Client: Which surface does my nanobody cover on its target, the antibiotic biosynthesis monooxygenase from Parafrankia sp. EUN1f?

The target sequence is: MSSVIIVHYKVKPGFEEHVAHSLARMVEPTRAEPGNLAYNVCRSPQDPAVFAIYEEYVDAAAVTAHASSDYFEHWLKNETLPYLEERRRHDLVAL

The starting nanobody is: QVQLVESGGGLVQAGGSLRLSCAASGFTLSDYMVWWYRQAPGKEREWVAAINSGDGTTWYADSVKGRFTISRDNAKNTVYLQMNSLKPEDTAVYYCNVQDFDEGLDIIDYWGQGTQVTVSA

In silico complex, binder last:
């Protein structure tokens, strides 16, 4: 069964476009991973500080490979996470 | 044990200057993004300045741009907030904050106890 991740972000005031840029840089390299099935970065039309990401991977090992990548370290860990006010993650499986 | 200690607050007249210090123990501060927050009576805590762990890029809230400067001394494991041209609306308790992340990337906040800054007219 595939692994699904849904994550929600609330960005600190003033960093909305910084985070939007950083998340955009994640899209192409993530979708190129052999184990990635989907990587959809979404932004609330009502609140520019609110983002959601839908991610799907073939299995848990593919999730680990994604989180170990250089672009994850740079664009997610270093250029996204520090600018968040809130983060909520749901780990799911596709039915 | 991770600990942050702010110092350098006090009473100053409008137009004056203060330098706040945030000294860290139990970890290497240069590995983290460091935030200065403030909280005025009856208001929510708000960030005012930040410095990143990498190239030392700095950010400032609009209310303090051009007046406040954040800097880092890695040899002393300390971050500073130089506050110039102080105004009565800068009166607040000032906190430094460092965020860490667990294995699941949940946010772990470390806060100092705060230092009072009072700006008289």
């Amino acid at each position: 069964m595939s692994s699904v991740i849904i994550v929600h972000y609330k960005v600190k005031p003033g960093f909305e476009e910084h985070v939007a840029h950083s998340l955009a840089r994640m899209v192409e390299p993530t979708r190129a991973e052999p184990g990635n099935l989907a990587y959809n970065v979404c932004r609330s039309p009502q609140d520019p500080a609110v983002f959601a990401i839908y991610e799907e991977y073939v299995d848990a090992a593919a999730v680990t490979a994604h989180a170990s990548s250089d672009y994850f370290e740079h664009w997610l860990k270093n250029e996204t996470l520090p600018y968040l006010e809130e983060r909520r993650r749901h780990d799911l499986v596709a039915l | 044990q991770v600990q942050l200690v702010e110092s350098g607050g006090g009473l100053v007249q409008a137009g004056g200057s203060l330098r706040l210090s945030c000294a860290a123990s139990g970890f290497t501060l240069s590995d983290y993004m460091v935030w200065w927050y403030r909280q005025a009576p009856g208001k929510e805590r708000e960030w005012v300045a930040a410095i990143n762990s990498g190239d030392g890029t700095t950010w400032y809230a609009d209310s303090v741009k051009g007046r406040f400067t954040i800097s880092r001394d890695n040899a002393k494991n300390t971050v500073y907030l130089q506050m110039n041209s102080l105004k009565p609306e800068d009166t607040a308790v000032y906190y430094c904050n460092v965020q860490d992340f667990d294995e699941g990337l949940d946010i772990i906040d470390y806060w100092g106890q705060g230092t009072q800054v009072t700006v008289s007219a």

Consultant: It covers a loop carrying the target's K12, P13 and F15, and a stretch running from helical F72 through the L81 to L84 loop into the strand bearing R87. All structures and outcomes here are computed, and none is measured. Numbering is sequential along each chain, with no antibody scheme. Each step is compared with the parent sequence, meaning the best design so far.

Client: Should D106G go into the affinity-maturation round?

Consultant: No; it is predicted to undermine binding. D106, in the binder's CDR3, forms a salt bridge with the target's R87, and with glycine there is no reliable binding pose. Losing the charge pair and loosening the loop could both contribute.

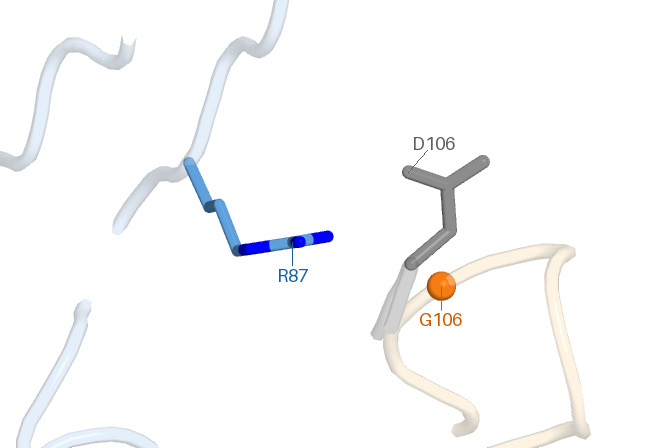
D106G near target R87, with the old side chain in gray, the new one in orange and target residues in blue. Only one of the repeated predictions is pictured each time, with dashes for its possible hydrogen bonds; the text counts only contacts that most of the models share.

Client: I'm worried W59F might wreck binding. Should I be?

Consultant: No, it is expected to enhance it, so W59F enters the parent sequence. Both rings at this CDR2 position lie against the target's F15 and Y83. Phenylalanine suits that aromatic patch, but the unchanged contacts don't explain its advantage.

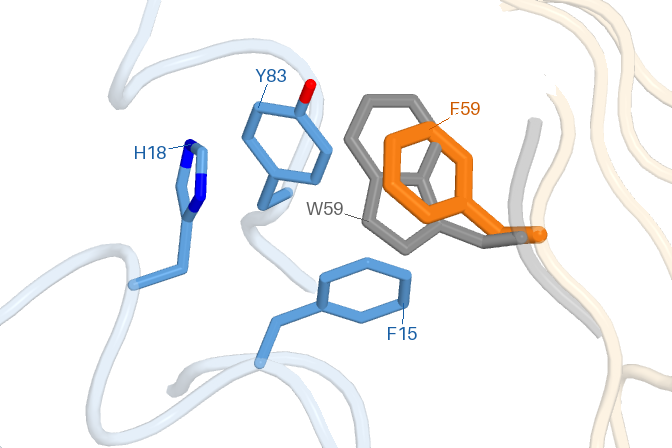
W59F with target F15, H18 and Y83.

Client: I'd welcome your opinion on whether W35Y pushes affinity up or down.

Consultant: Sharply down, by prediction. The binder's W35, in CDR1, nestles against the target's K12, F15 and Y83, whereas the tyrosine variant has no convincing placement. The broad indole probably fills a space that a smaller, more polar ring cannot.

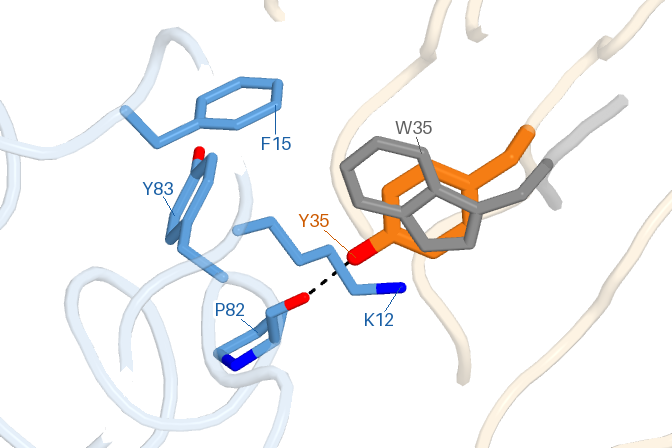
W35Y with target K12, F15, P82 and Y83.

Client: Does L105F belong in the maturation round?

Consultant: It's optional; predicted binding is about the same, so we keep leucine. This CDR3 residue rests on the target's F72 and L81, and its backbone hydrogen-bonds to R87. Phenylalanine preserves all that and also reaches K77, suggesting spare room that earns little when filled.

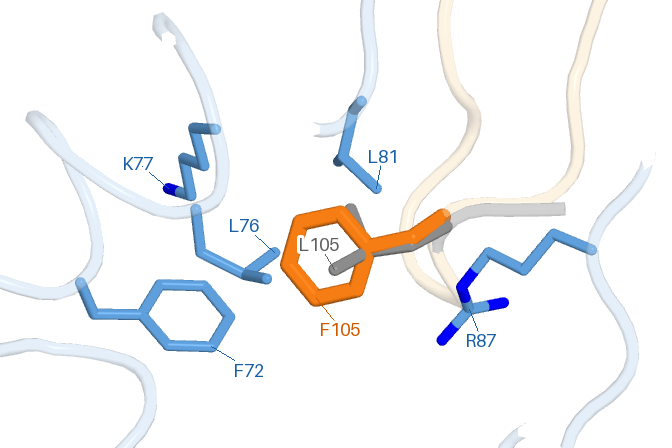
L105F with target F72, L76, K77, L81 and R87.

Client: Should I worry about F101L+I107N?

Consultant: Yes, binding is predicted to worsen greatly. In CDR3, F101 leans on the target's L81, while I107 lies across L84, E86 and R87. The double mutant finds no dependable pose. Either the lost ring or the polar replacement for isoleucine could be responsible, and this step can't separate them.

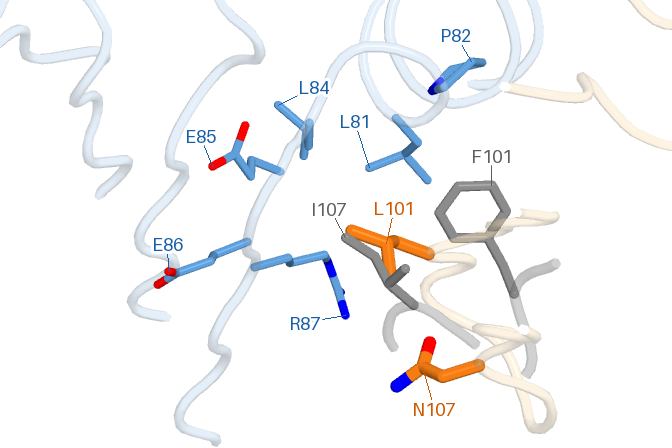
F101L+I107N with target L81, P82 and L84 through R87.

Client: Does I107V move affinity up or down?

Consultant: Far down, in the prediction. Valine is just one carbon smaller, yet it keeps no stable hold on the target, and the nanobody shifts. The binder's D102 and E103 gain backbone hydrogen bonds to target R87 and R89, but L105 leaves target F72 and L81, and D106 loses its salt bridge. I infer that isoleucine helps seat the whole loop.

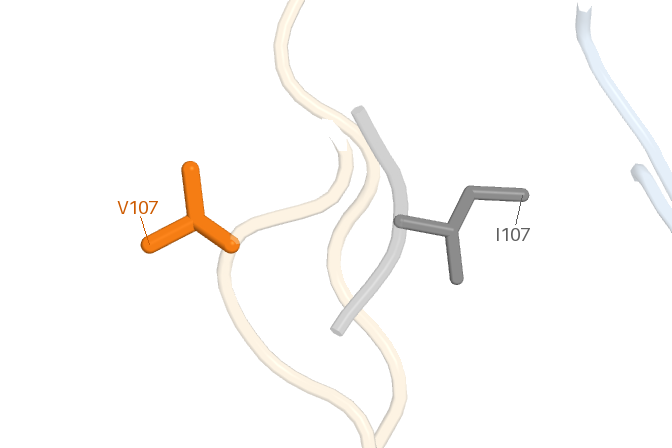
I107V with the old binder superposed on the new pose, where no target residue is near enough to draw.

Client: Should Q99D go forward?

Consultant: No; it seems to undermine predicted binding severely. Q99, in CDR3, only grazes the target's K12, L81, P82 and L84, yet aspartate leaves no trustworthy pose. Such light contacts don't explain so large a loss. Perhaps glutamine's length and neutral amide suit a partly enclosed spot.

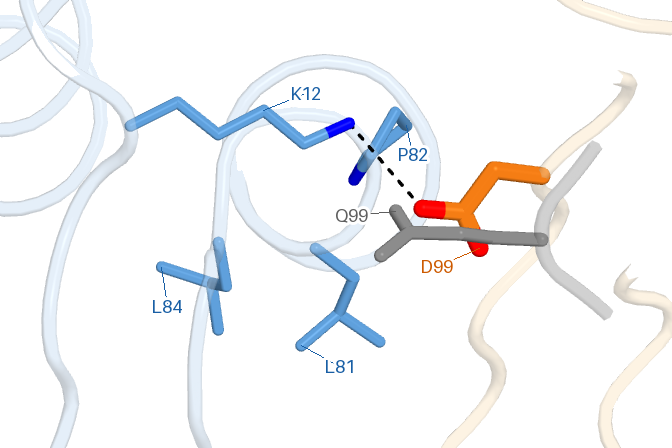
Q99D with target K12, L81, P82 and L84.

Client: Could F59I+Q99N wreck binding?

Consultant: Yes, it is expected to become much weaker. The pair removes the CDR2 ring lying on target F15 and Y83 and shortens the CDR3 amide beside target K12 and L84. No clear pose emerges, and this step alone can't apportion the blame.

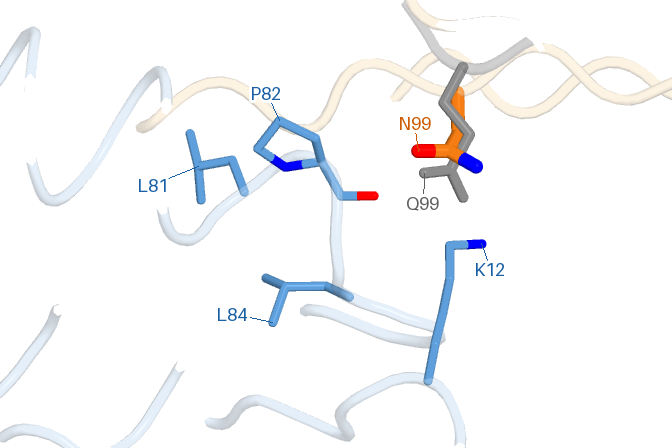
The Q99N part of the pair, with target K12, L81, P82 and L84.

Client: Which way does I107F push affinity?

Consultant: Steeply down, as modelled. Isoleucine's packing on target L84, E86 and R87 gives way to no settled pose at all. With both a smaller and a larger hydrophobic residue faring badly, shape seems to matter more here than greasiness.

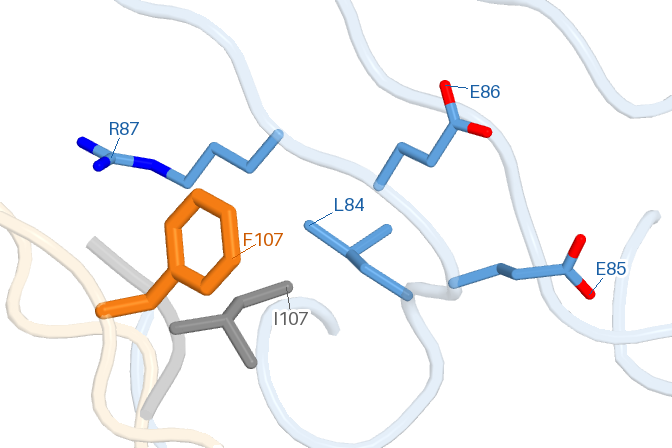
I107F with target L84, E85, E86 and R87.

Client: Is L105Y one for the maturation round?

Consultant: Optional; computed binding seems unaffected, and the parent sequence stays. Tyrosine retains leucine's contacts with target F72 and L81 and the backbone hydrogen bond to R87, adding packing against K77 and R87. Again, a larger side chain fits without evident benefit.

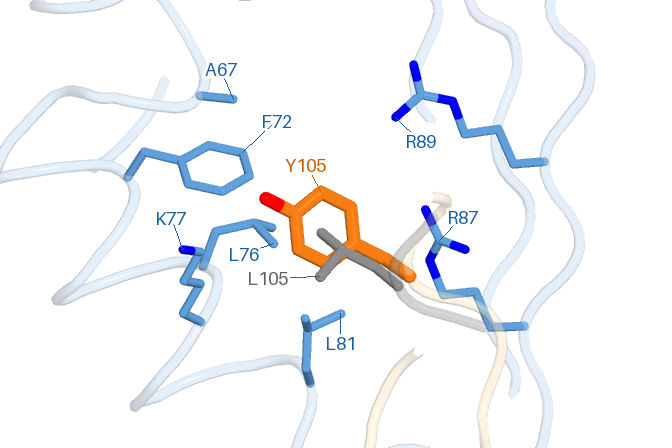
L105Y with nearby target residues, including F72, K77, L81 and R87.

Client: I'm worried about N52R. Should I be?

Consultant: No, it should improve predicted binding, and it joins W59F in the parent sequence. Asparagine at this CDR2 position scarcely reaches the target's Y83, whereas arginine hydrogen-bonds to it. The longer reach probably helps, as may a positive charge near the target's E79, although the binder's M33 loses its contact with target P82.

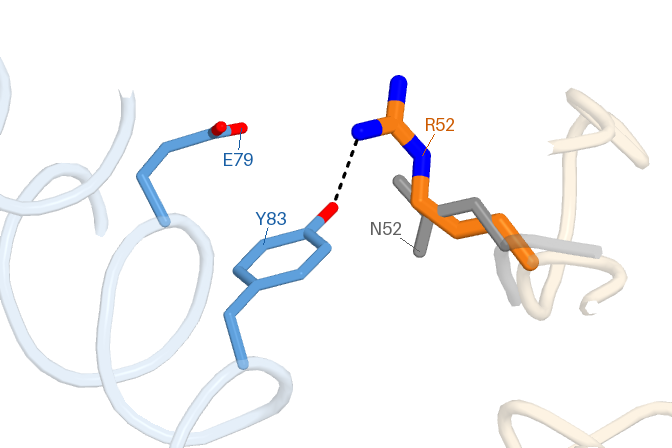
N52R with target E79 and Y83.

Client: What is your opinion of R52N+I107P, up or down?

Consultant: Down, the predictions say. The restored asparagine hydrogen-bonds to target E79 in place of arginine's bond to Y83. Proline has no lasting target contact where isoleucine touched L84 and E86. Both mutations could plausibly cost something, and their shares are unknown.

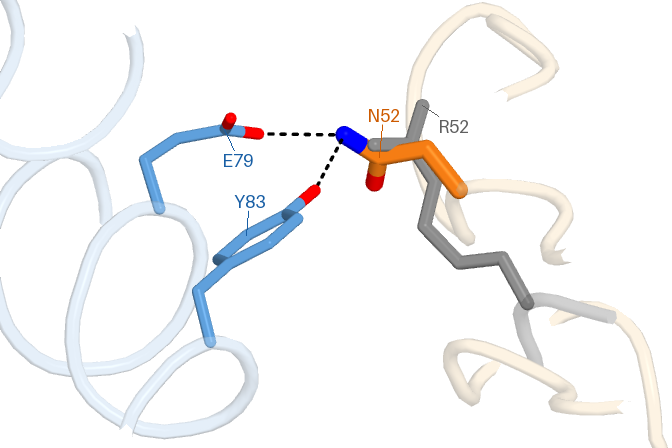
The R52N part of the pair, with target E79 and Y83.

Client: Should Q99L+L105G be included?

Consultant: No; the pair is predicted to weaken binding badly, with no credible pose. Leucine removes the binder's amide near target K12, P82 and L84, while glycine strips away the side chain covering target F72 and L81. Either loss might unsettle CDR3.

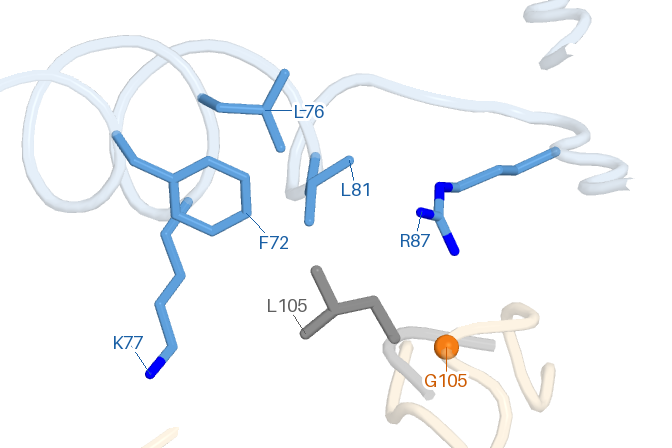
The L105G part of the pair, with target F72, L76, K77, L81 and R87.

Client: Is there reason to fear F59G+L105A?

Consultant: Yes, a large drop in binding is expected. Glycine gives up the packing on target F15 and Y83, and alanine is probably too short to replace leucine on target F72 and L81. With both hydrophobic patches affected, the pose is uncertain and neither mutation can be singled out.

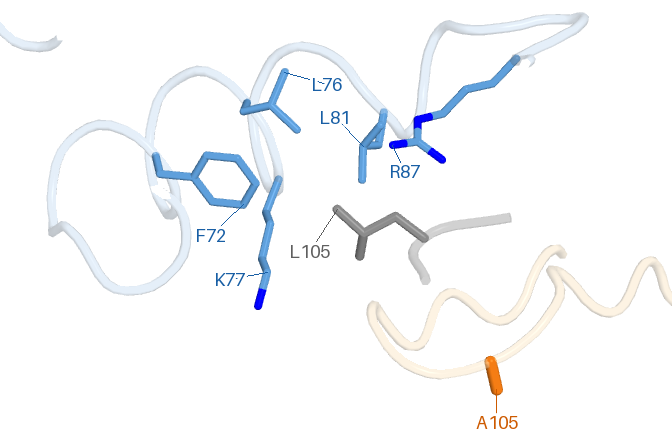
The L105A part of the pair, with the variant overlaid on the earlier design's pose beside target F72, L76, K77, L81 and R87.

Client: Does F59I alone send affinity up or down?

Consultant: Neither direction, the predictions suggest, so phenylalanine stays. Isoleucine keeps the contact with target F15 but loses Y83, while the binder's Q99 gains a hydrogen bond to the backbone of target L84. A ring therefore seems dispensable here. That casts suspicion on Q99N in the earlier pair, though the parent sequence has since gained R52.

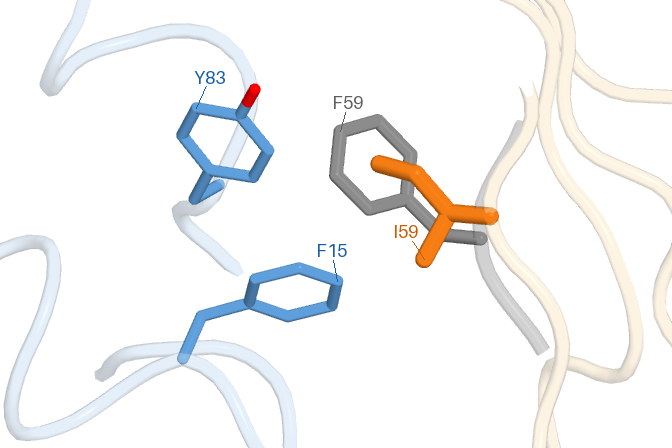
F59I with target F15 and Y83.

Client: Should F101Y+G104M go into the round?

Consultant: Yes; it seems to boost predicted binding, and both CDR3 mutations enter the parent sequence. Tyrosine still rests on the target's L81 and now also hydrogen-bonds to its backbone. Methionine keeps the backbone hydrogen bond to target R87 that glycine made. The new hydroxyl is a tempting explanation, but methionine might also steady the loop, and neither is tested alone.

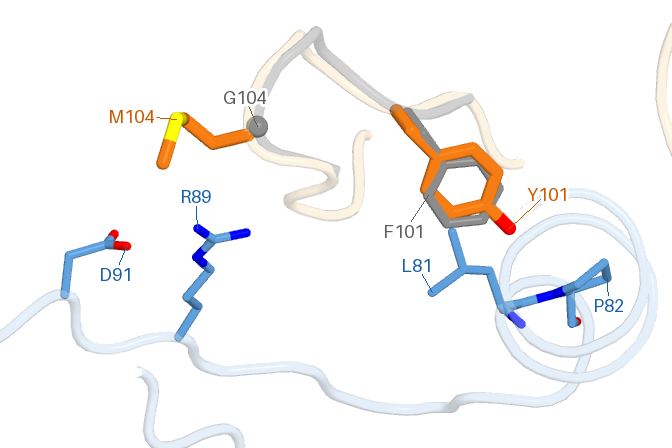
F101Y+G104M with target L81, P82, R89 and D91.

Client: Might I107H wreck binding?

Consultant: Yes, it is predicted to fall a long way. Histidine fails to hold isoleucine's place on target L84, E86 and R87, and the pose moves. The binder's Q99, Y101 and E103 find new contacts with target K12, R87 and F72, respectively. However, Y101 and M104 lose their hydrogen bonds to target L81 and R87, and L105 leaves target F72. A flat, polar ring apparently cannot seat the loop as isoleucine does.

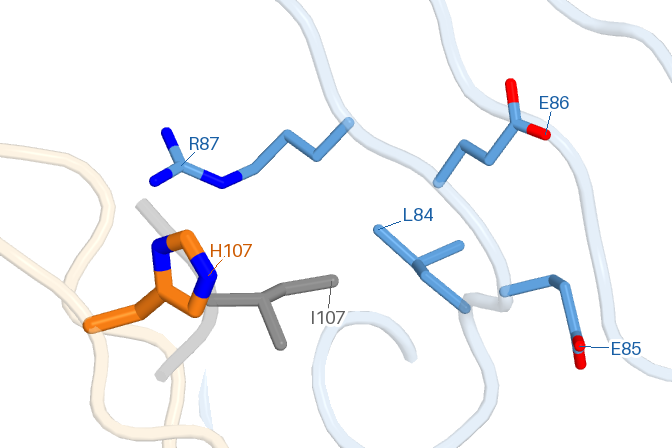
I107H with target L84, E85, E86 and R87.

Client: And does I107L take affinity up or down?

Consultant: Down, according to the prediction. Leucine merely brushes the target's E85, where isoleucine packs against L84, E86 and R87. The two are the same size, so the position of the branch probably matters.

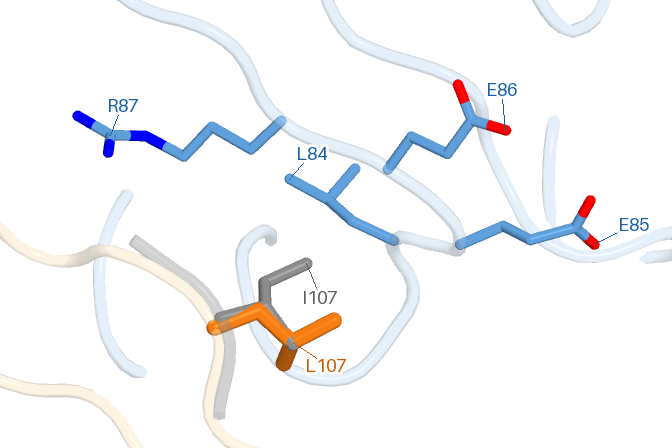
I107L with target L84, E85, E86 and R87.

Client: Which design comes out best overall?

Consultant: The one carrying N52R+W59F+F101Y+G104M. It is predicted to bind far better than the starting nanobody, and its interface is modelled with confidence. In this final complex, the binder's R52 forms a salt bridge with the target's E79.

Its sequence is: QVQLVESGGGLVQAGGSLRLSCAASGFTLSDYMVWWYRQAPGKEREWVAAIRSGDGTTFYADSVKGRFTISRDNAKNTVYLQMNSLKPEDTAVYYCNVQDYDEMLDIIDYWGQGTQVTVSA

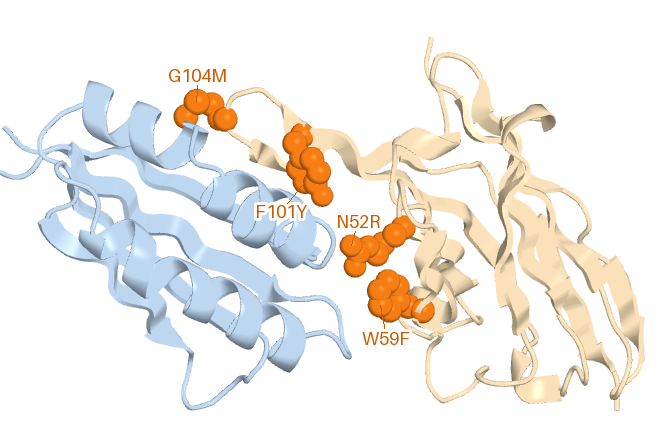
The whole final complex, with the target in pale blue, the binder in pale orange and the side chains that differ from the start as orange spheres.

Client: So what does this target want from a binder?

Consultant: Around the target's K12, F15 and Y83, the predictions favor tryptophan at binder position 35 and a hydrophobic residue at 59, where phenylalanine beats tryptophan and isoleucine does about as well as phenylalanine. The binder's M33 and framework residues Y37 and W47 also contact this region, though none is varied. Near target E79 and Y83, arginine's long, positive side chain is favored at 52.

Along the target's F72 to R87 stretch, they favor a CDR3 with Y101 and M104 together, leucine or an aromatic residue at 105, an acidic D106 facing target R87, and glutamine at 99 despite its light contacts. Position 107 appears to need isoleucine's length and branching together.

They argue against replacing I107, Q99 or W35, and against glycine at 106. Very small residues at 59 and 105 also look risky, though that evidence comes only from paired mutations.